# Reshaping an antibody Fv against a JAB domain protein

The target was a JAB domain-containing protein from Burkholderiales: MKSLEFGVGLWSALMGDLHHRGQGRRESGAFLLGRVTDTAKVVYDWLTYDELDPQSLKYPIVRLDSSAFAHLWEGCATRQLEVVADIHTHPHGPAQSRSDRAYPMIALTGHIALIAPNFARGPVMPKDISFNVYQGEGRWHSYYRSDAAALIKIL

The starting Fv, numbered sequentially along each chain, was: VH: EVQLVESGGGLVQPGGSLRLSCAASGFTLGNYFMNWVRQAPGKGLEWVANISFFGKVKYYVDSVRGRFTISRDNAKNSLYLQMNSLRAEDTAVYYCARDPVIPNLSGFGTLDYWGQGTLVTVSS VL: DIQMTQSPSTLSASVGDRVTITCRASQSINSNLAWYQQKPRKAPKLLIYKASILQSGVPSRFSGSGSGTEFTLTISSLQPDDFATYYCQQAYSVRLTFGGGTKVEIK

In silico complex, binder last:
């Protein structure tokens, strides 16, 4: 399994963006966009859920319609990018909820879903998140603390 | 045909502000990382800032961090540079330039098309 | 930041001459180097990227070589249109830096 890789300053910028969009009181989220090398999934940019669907921050469970996904896939195709992970925030701890496990944003084996605690209020470090890998059929392999941090490289 | 046209330059006093615009035509701006590069009179090229496809990732040269803000409006096919707290050393021709971020060749910063530039003069 | 040192700063040459310009990086940048040509009062034009790949539309008399810290731009037979200033630029770091430039003048 390949690690996620963030260039200088990208991790802090991502946490800041997620926190700002949630206003410290609502969950927010994003698709991480990048390219896959032999050794890593390199993050280049992201699109937030509220950019794809302005109503996404209104409800505790984010569900994007087919139009929102069509815009995501078109944006990736025209720029030769892939969705390398998604991320969303929780009010408190980073563990997946029952809803998170039942309704993956992308239902593809090997898809990475990250969860940031505390509405991404800083500082949030890789050791503070959960790193969740979809196994199919609603099953996940979850990494926490040092195991999660080992899968995220910040340059 | 690909075009990048900068505007918004002019004469301004130290401590003043200017907003530069760069209008793109003949291509979709949103498919590129965009850059500002400046050149002081009689001097070499200095990179100033860049911004990612969707505007989430921004980098600045140290001398302008906290004073300049790069932004983009992909719907308007336009790039911007807000310059605050201007200093004499900011006097330069400012170019916008695009970076295709070539997918089969790792790395950034290949600037394949440049605008004509807009002159910013910071003087009393 | 990665410093790019370019030499010579000025070069006098005649039409038909072979011209070589060198660029040194303060640390290894692998092959992440670009070369630009700039004429007076004009924007720079990309010539070469990834150290050795010619940009579309650039004459074959231009070539680039090198990796790591040492790079060269060569013009095999200088033409009148080639009198200009040339800049190297590292594309290894997201924070780009340029060499100081080499002005190629008519002898």

All structures and binding effects described here were predicted by computer, not measured.

## The heavy-chain loops around target Tyr44

The first variant carried heavy G107K, and its predicted outcome for engagement of the target was an improvement. In CDR-H3, Gly107 had made no lasting contact, while the lysine just grazed target Tyr44 and Leu155. Such light contact explained little, though replacing a flexible glycine may also have steadied the loop. This variant became the running best.

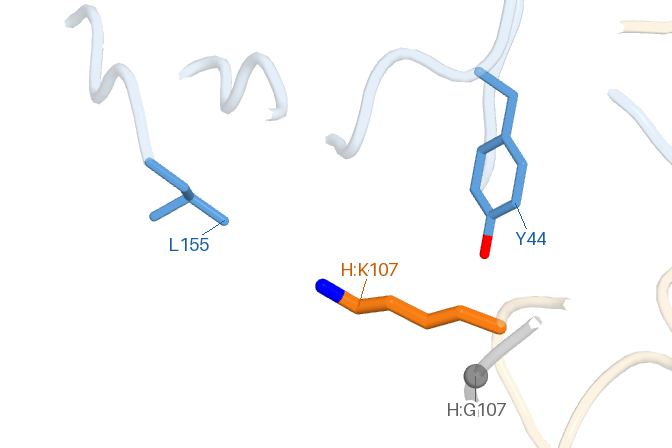
Heavy G107K beside target Tyr44 and Leu155, with the old side chain gray, the new one orange and target residues blue. The close-ups each come from a single predicted structure, whose polar contacts are dashed; the discussion ignores those that don't recur across predictions.

Combining heavy F53L, heavy P103A and light L33V was predicted to be highly detrimental to binding, relative to the running best. Heavy Phe53, in CDR-H2, had hydrogen-bonded through its backbone to target Asp45 and rested against target Arg79 and Leu81. Heavy Pro103 had leaned on target Gln80, whereas light Leu33 had no regular partner. The variant could not be placed reliably on the target, so no single swap could be blamed, and all were dropped.

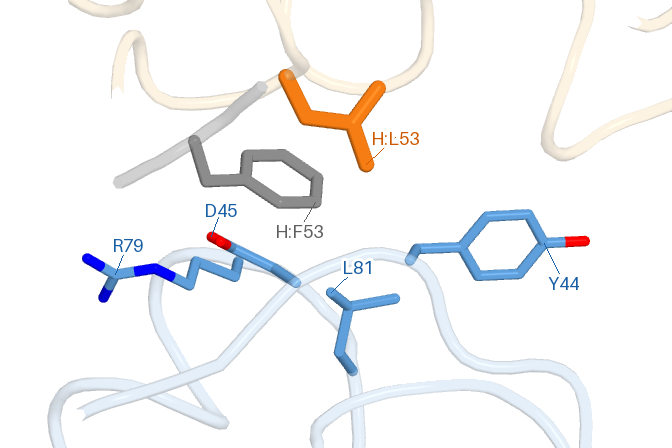
Heavy F53L with target Tyr44, Asp45, Arg79 and Leu81.

The variant with heavy V101F, heavy F108P and light A91V looked like an improvement in modelled binding. Heavy Phe101 kept the valine's backbone hydrogen bond to target Arg35 and its packing against Arg35 and Tyr44, both flat-faced partners that suit an aromatic ring. Heavy Pro108 settled against target Tyr44, which heavy Phe108 had touched at the start but no longer held. Light position 91 made no steady contact either way, and heavy Lys56 lost its packing against target Asp45. The swaps shared the credit and were carried forward together.

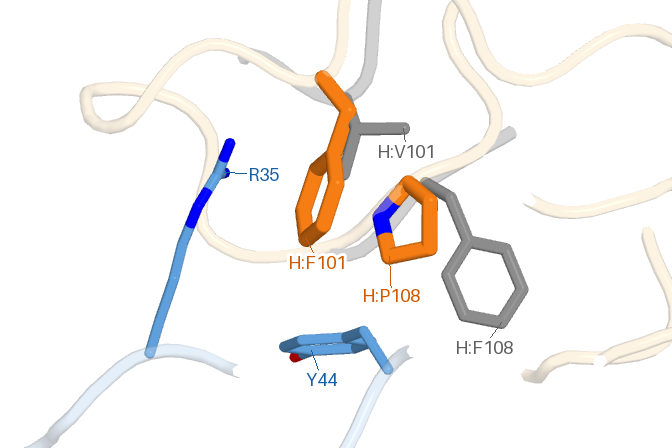
Heavy V101F and F108P with target Arg35 and Tyr44.

For heavy I102G, S106Y and P108Q, the computed outcome was a large loss. Heavy Ile102 and Ser106 had only brushed target Arg35 and Tyr44, respectively, while heavy Pro108 had packed against that tyrosine. No trustworthy bound arrangement emerged. Adding a glycine while removing a proline may have loosened CDR-H3, though the bulky new tyrosine could also have interfered. The running best stood.

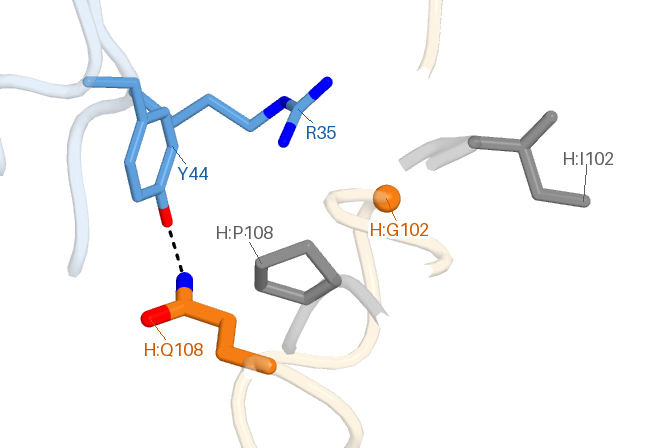
Heavy P108Q and I102G near target Arg35 and Tyr44.

## CDR-H2, from target Val8 to Asp45

Heavy Y59V alone was predicted to be detrimental to binding. Heavy Tyr59 had hydrogen-bonded to the backbone of target Val8 and lain against Val8 and Leu10. Valine, shorter and lacking a hydroxyl, kept none of these contacts, which suggested that this position needed tyrosine's reach. The swap was not kept.

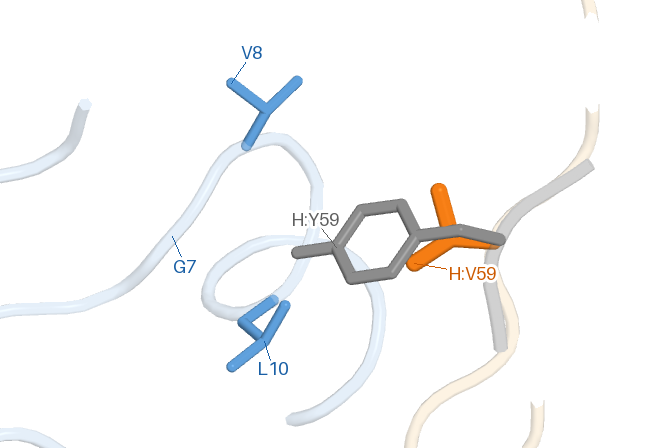
Heavy Y59V with target Gly7, Val8 and Leu10.

Honestly, the variant with heavy S52K, F53Y and G55V looked like a big step backward in the predictions. All three original residues had met target Asp45: heavy Ser52 by hydrogen bonding and packing, Phe53 through its backbone, and Gly55 only faintly. Lysine might seem a natural partner for aspartate, but larger side chains may have crowded this snug turn. With no dependable model of the complex, that remained a guess, and the swaps were set aside.

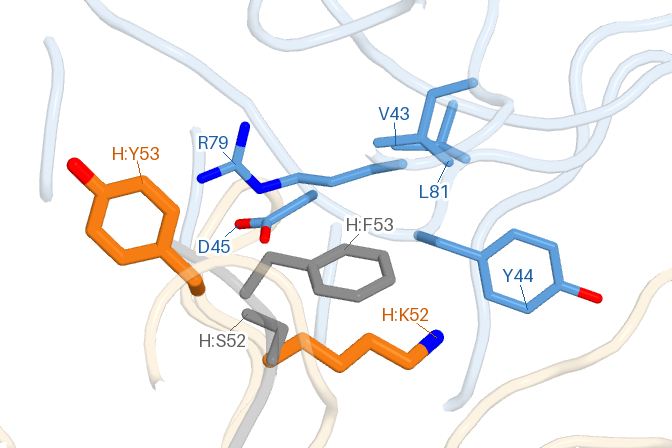
Heavy F53Y and S52K laid onto the earlier pose, near target Tyr44, Asp45, Arg79 and Leu81.

## CDR-H3 beside target Arg35 and Gln80

The predicted outcome of heavy F101E for engagement of the target was a large loss. Glutamate formed no salt bridge with target Arg35 and gave up both the backbone hydrogen bond to it and the packing against Arg35 and Tyr44. Heavy Pro108 also came away from target Tyr44, although heavy Lys56 regained its packing against target Asp45. The site apparently valued nonpolar surface over a complementary charge, and heavy Phe101 stayed.

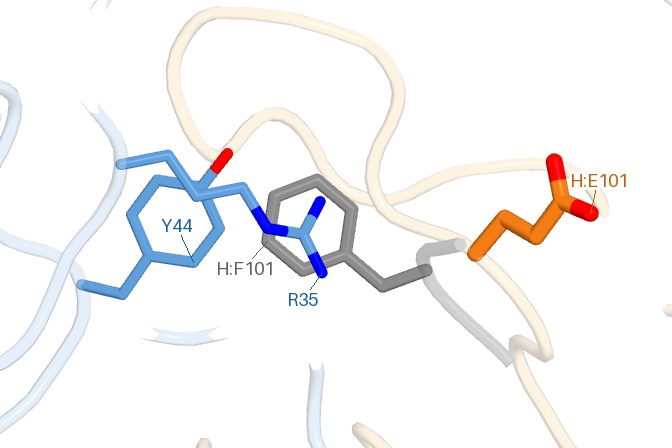
Heavy F101E with target Arg35 and Tyr44.

Together, heavy I102T, heavy P103Y and light N30S were predicted to benefit binding. Heavy Ile102 had only skimmed target Arg35, but the threonine packed against target Gln80, taking over from heavy position 103, where the new tyrosine found no steady partner. Heavy Leu105 gained a backbone hydrogen bond to target Arg35, while heavy Pro108 lost its packing against target Tyr44. Light position 30 had no lasting contact before or after. CDR-H3 seemed to have resettled, though no one swap could be credited, and this variant became the running best.

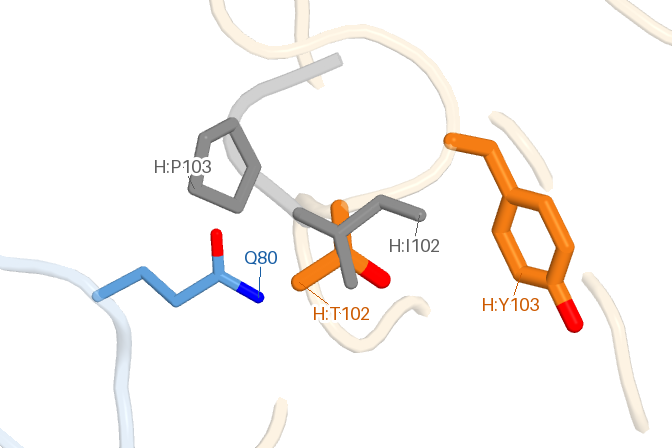
Heavy P103Y and I102T beside target Gln80, with the old binder laid onto the new pose.

## The aromatic pair near target Arg79

The variant with heavy S52N, F53I and T102I looked like a major step backward in computed binding. It altered two partners of target Asp45, heavy Ser52 and Phe53, and removed the threonine lying against target Gln80. Its position on the target was too uncertain to read new contacts. Branched isoleucine may have been a poor substitute for a flat ring against target Arg79 and Leu81, but the other swaps could have mattered as much. None was retained.

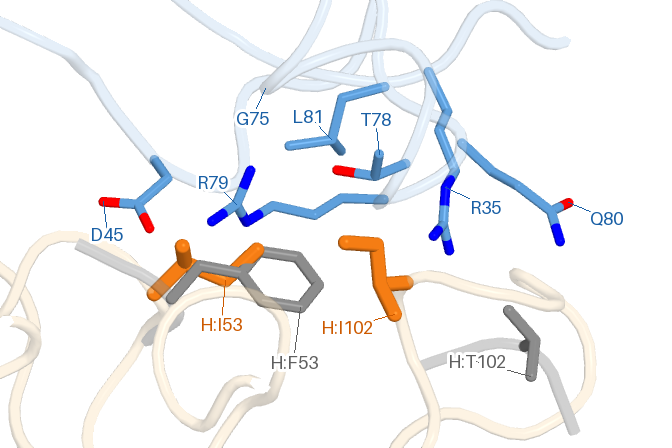
Heavy T102I and F53I laid onto the earlier pose, near target Arg35, Asp45, Arg79, Gln80 and Leu81.

With heavy F54E, T102V and L105F, the modelled outcome was a steep loss. Heavy Phe54 had nestled among target Leu33, Asp45, Leu47 and Arg79, with a backbone hydrogen bond to Asp45. Heavy Thr102 and Leu105 had engaged target Gln80 and Arg35, respectively. No convincing complex was obtained. Burying a charge beside two leucines was one plausible cost, although that swap was not tested alone. The running best was unchanged.

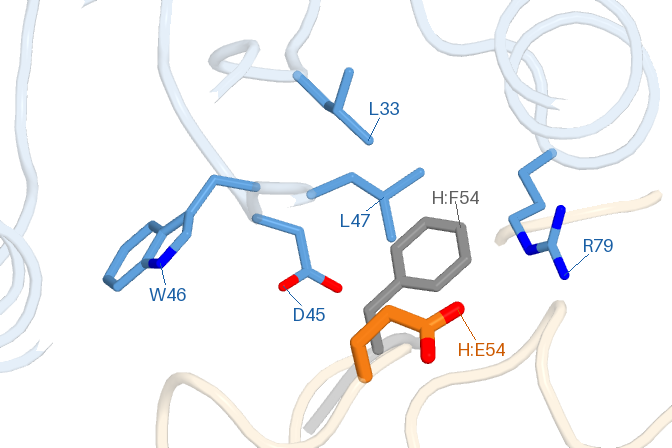
Heavy F54E laid onto the earlier pose, among target Leu33, Asp45, Trp46, Leu47 and Arg79.

Heavy F54D, Y59V and L105I were computed to be strongly detrimental to binding as a set. They removed the ring beside target Leu33 and Leu47, took away the tyrosine holding target Val8, and changed a residue whose backbone bonded to target Arg35. The new contacts could not be established. Heavy Y59V had already been unfavorable by itself, and an aspartate near target Asp45 may have added repulsion. This set was discarded too.

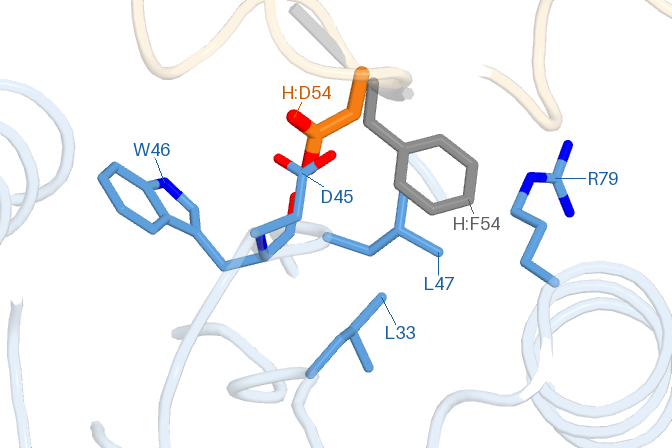
Heavy F54D laid onto the earlier pose, among target Leu33, Asp45, Trp46, Leu47 and Arg79.

The variant with heavy F33L, F53Y and F54L looked like a long step backward in predicted binding. Heavy Phe33, in CDR-H1, had made only glancing contact with target Tyr44, while heavy Phe53 and Phe54 had both pressed against target Arg79 and nearby leucines. Even these conservative swaps left the binding geometry unresolved, hinting that exact shape mattered alongside hydrophobicity. All three phenylalanines stayed.

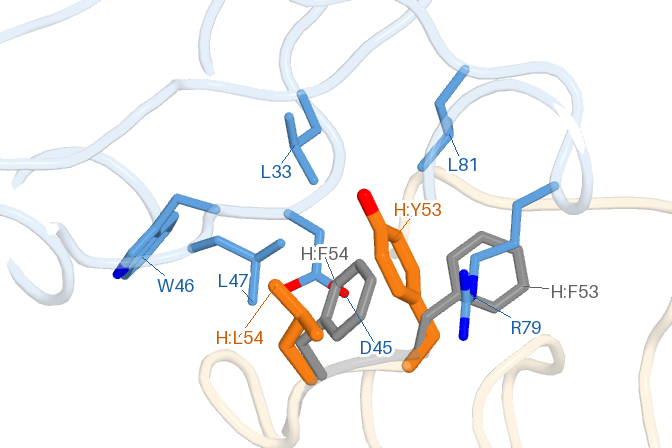
Heavy F54L and F53Y laid onto the earlier pose, near target Leu33, Asp45, Leu47, Arg79 and Leu81.

## Polar contacts along the target's strands

The predicted outcome of heavy S106G was a large loss of engagement. Heavy Ser106 by now made a backbone hydrogen bond to target Tyr44, and glycine preserved it. However, neighboring heavy Leu105 lost its backbone bond to target Arg35, while heavy Tyr59 regained packing against target Leu10. The serine may have helped hold the loop in a shape that glycine relaxed, and it remained in the running best.

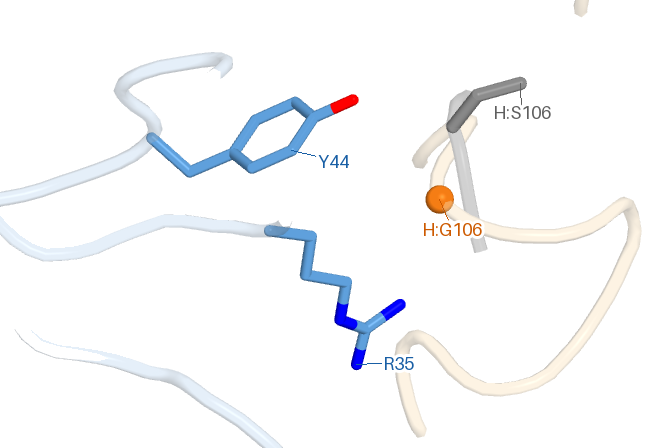
Heavy S106G with target Arg35 and Tyr44.

Relative to the running best, heavy F101W was predicted to be very detrimental to binding. Tryptophan still lay against target Arg35 and Tyr44 and also reached Leu81, while heavy Lys56 and Tyr59 added packing against target Asp45 and Leu10, respectively. But the backbone bonds from heavy positions 101 and 105 to target Arg35 disappeared, as did a hydrogen bond from heavy Asn31 to target Arg79. The larger ring probably nudged the loops out of register, and the swap was dropped.

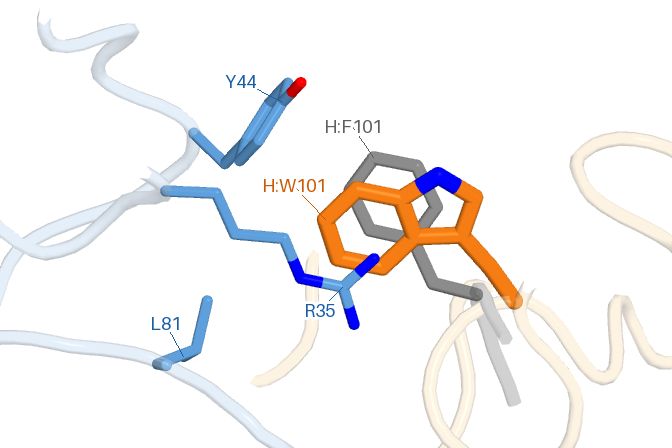
Heavy F101W with target Arg35, Tyr44 and Leu81.

Honestly, the variant with heavy G30E, S52R and K56M looked like a severe step backward in modelled binding. Heavy Gly30 had bonded through its backbone to target Arg79, and heavy Ser52 had held target Asp45. Heavy Lys56, despite sitting near the like-charged target Arg21, had packed against target Trp46, bonded to its backbone and formed a salt bridge with target Glu51. No reliable placement was found, but methionine could not supply that bridge, and arginine may have overfilled the serine's space. The swaps were not adopted.

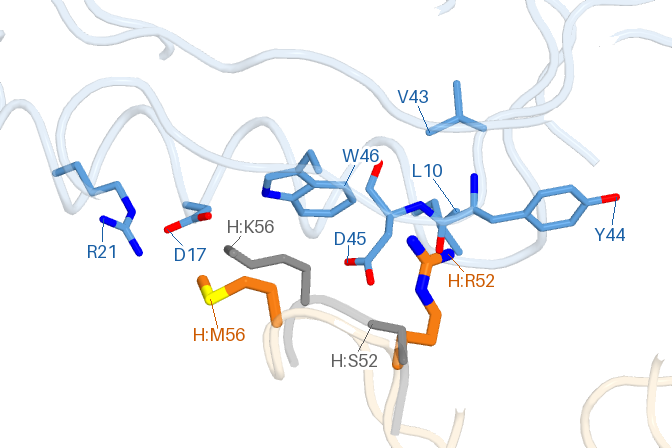
Heavy K56M and S52R laid onto the earlier pose, near target Asp17, Arg21, Asp45 and Trp46.

## The whole interface

The overall best design carried heavy V101F, I102T, P103Y, G107K and F108P with light N30S and A91V. It was predicted to bind far better than the start, with a confidently modelled interface.

Its sequence was: VH: EVQLVESGGGLVQPGGSLRLSCAASGFTLGNYFMNWVRQAPGKGLEWVANISFFGKVKYYVDSVRGRFTISRDNAKNSLYLQMNSLRAEDTAVYYCARDPFTYNLSKPGTLDYWGQGTLVTVSS VL: DIQMTQSPSTLSASVGDRVTITCRASQSISSNLAWYQQKPRKAPKLLIYKASILQSGVPSRFSGSGSGTEFTLTISSLQPDDFATYYCQQVYSVRLTFGGGTKVEIK

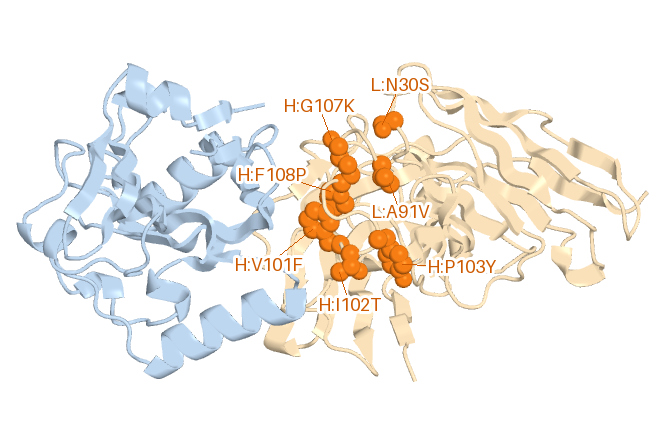
The final complex, with the target pale blue, the binder pale orange and side chains that differ from the start as orange spheres.

For this target, the predictions favored an intact CDR-H2: a small, polar heavy Ser52 at target Asp45, phenylalanines at heavy 53 and 54 against target Arg79 and the surrounding leucines, a positive heavy Lys56 near target Glu51, and heavy Tyr59 reaching target Val8. Only the tyrosine was tested alone, but every variant that touched this loop fared worse.

In CDR-H3, they favored a nonpolar side chain of about phenylalanine's size at heavy 101, against target Arg35 and Tyr44. They also favored a loop shape that set heavy Thr102 against target Gln80 and let the backbones of heavy Phe101 and Leu105 bond to target Arg35. The predictions argued against glutamate or tryptophan at heavy 101, glycine at heavy 106 and, less directly, bulk at heavy 52 or acids at heavy 54. Extra packing was not favored when it came with the loss of those backbone hydrogen bonds.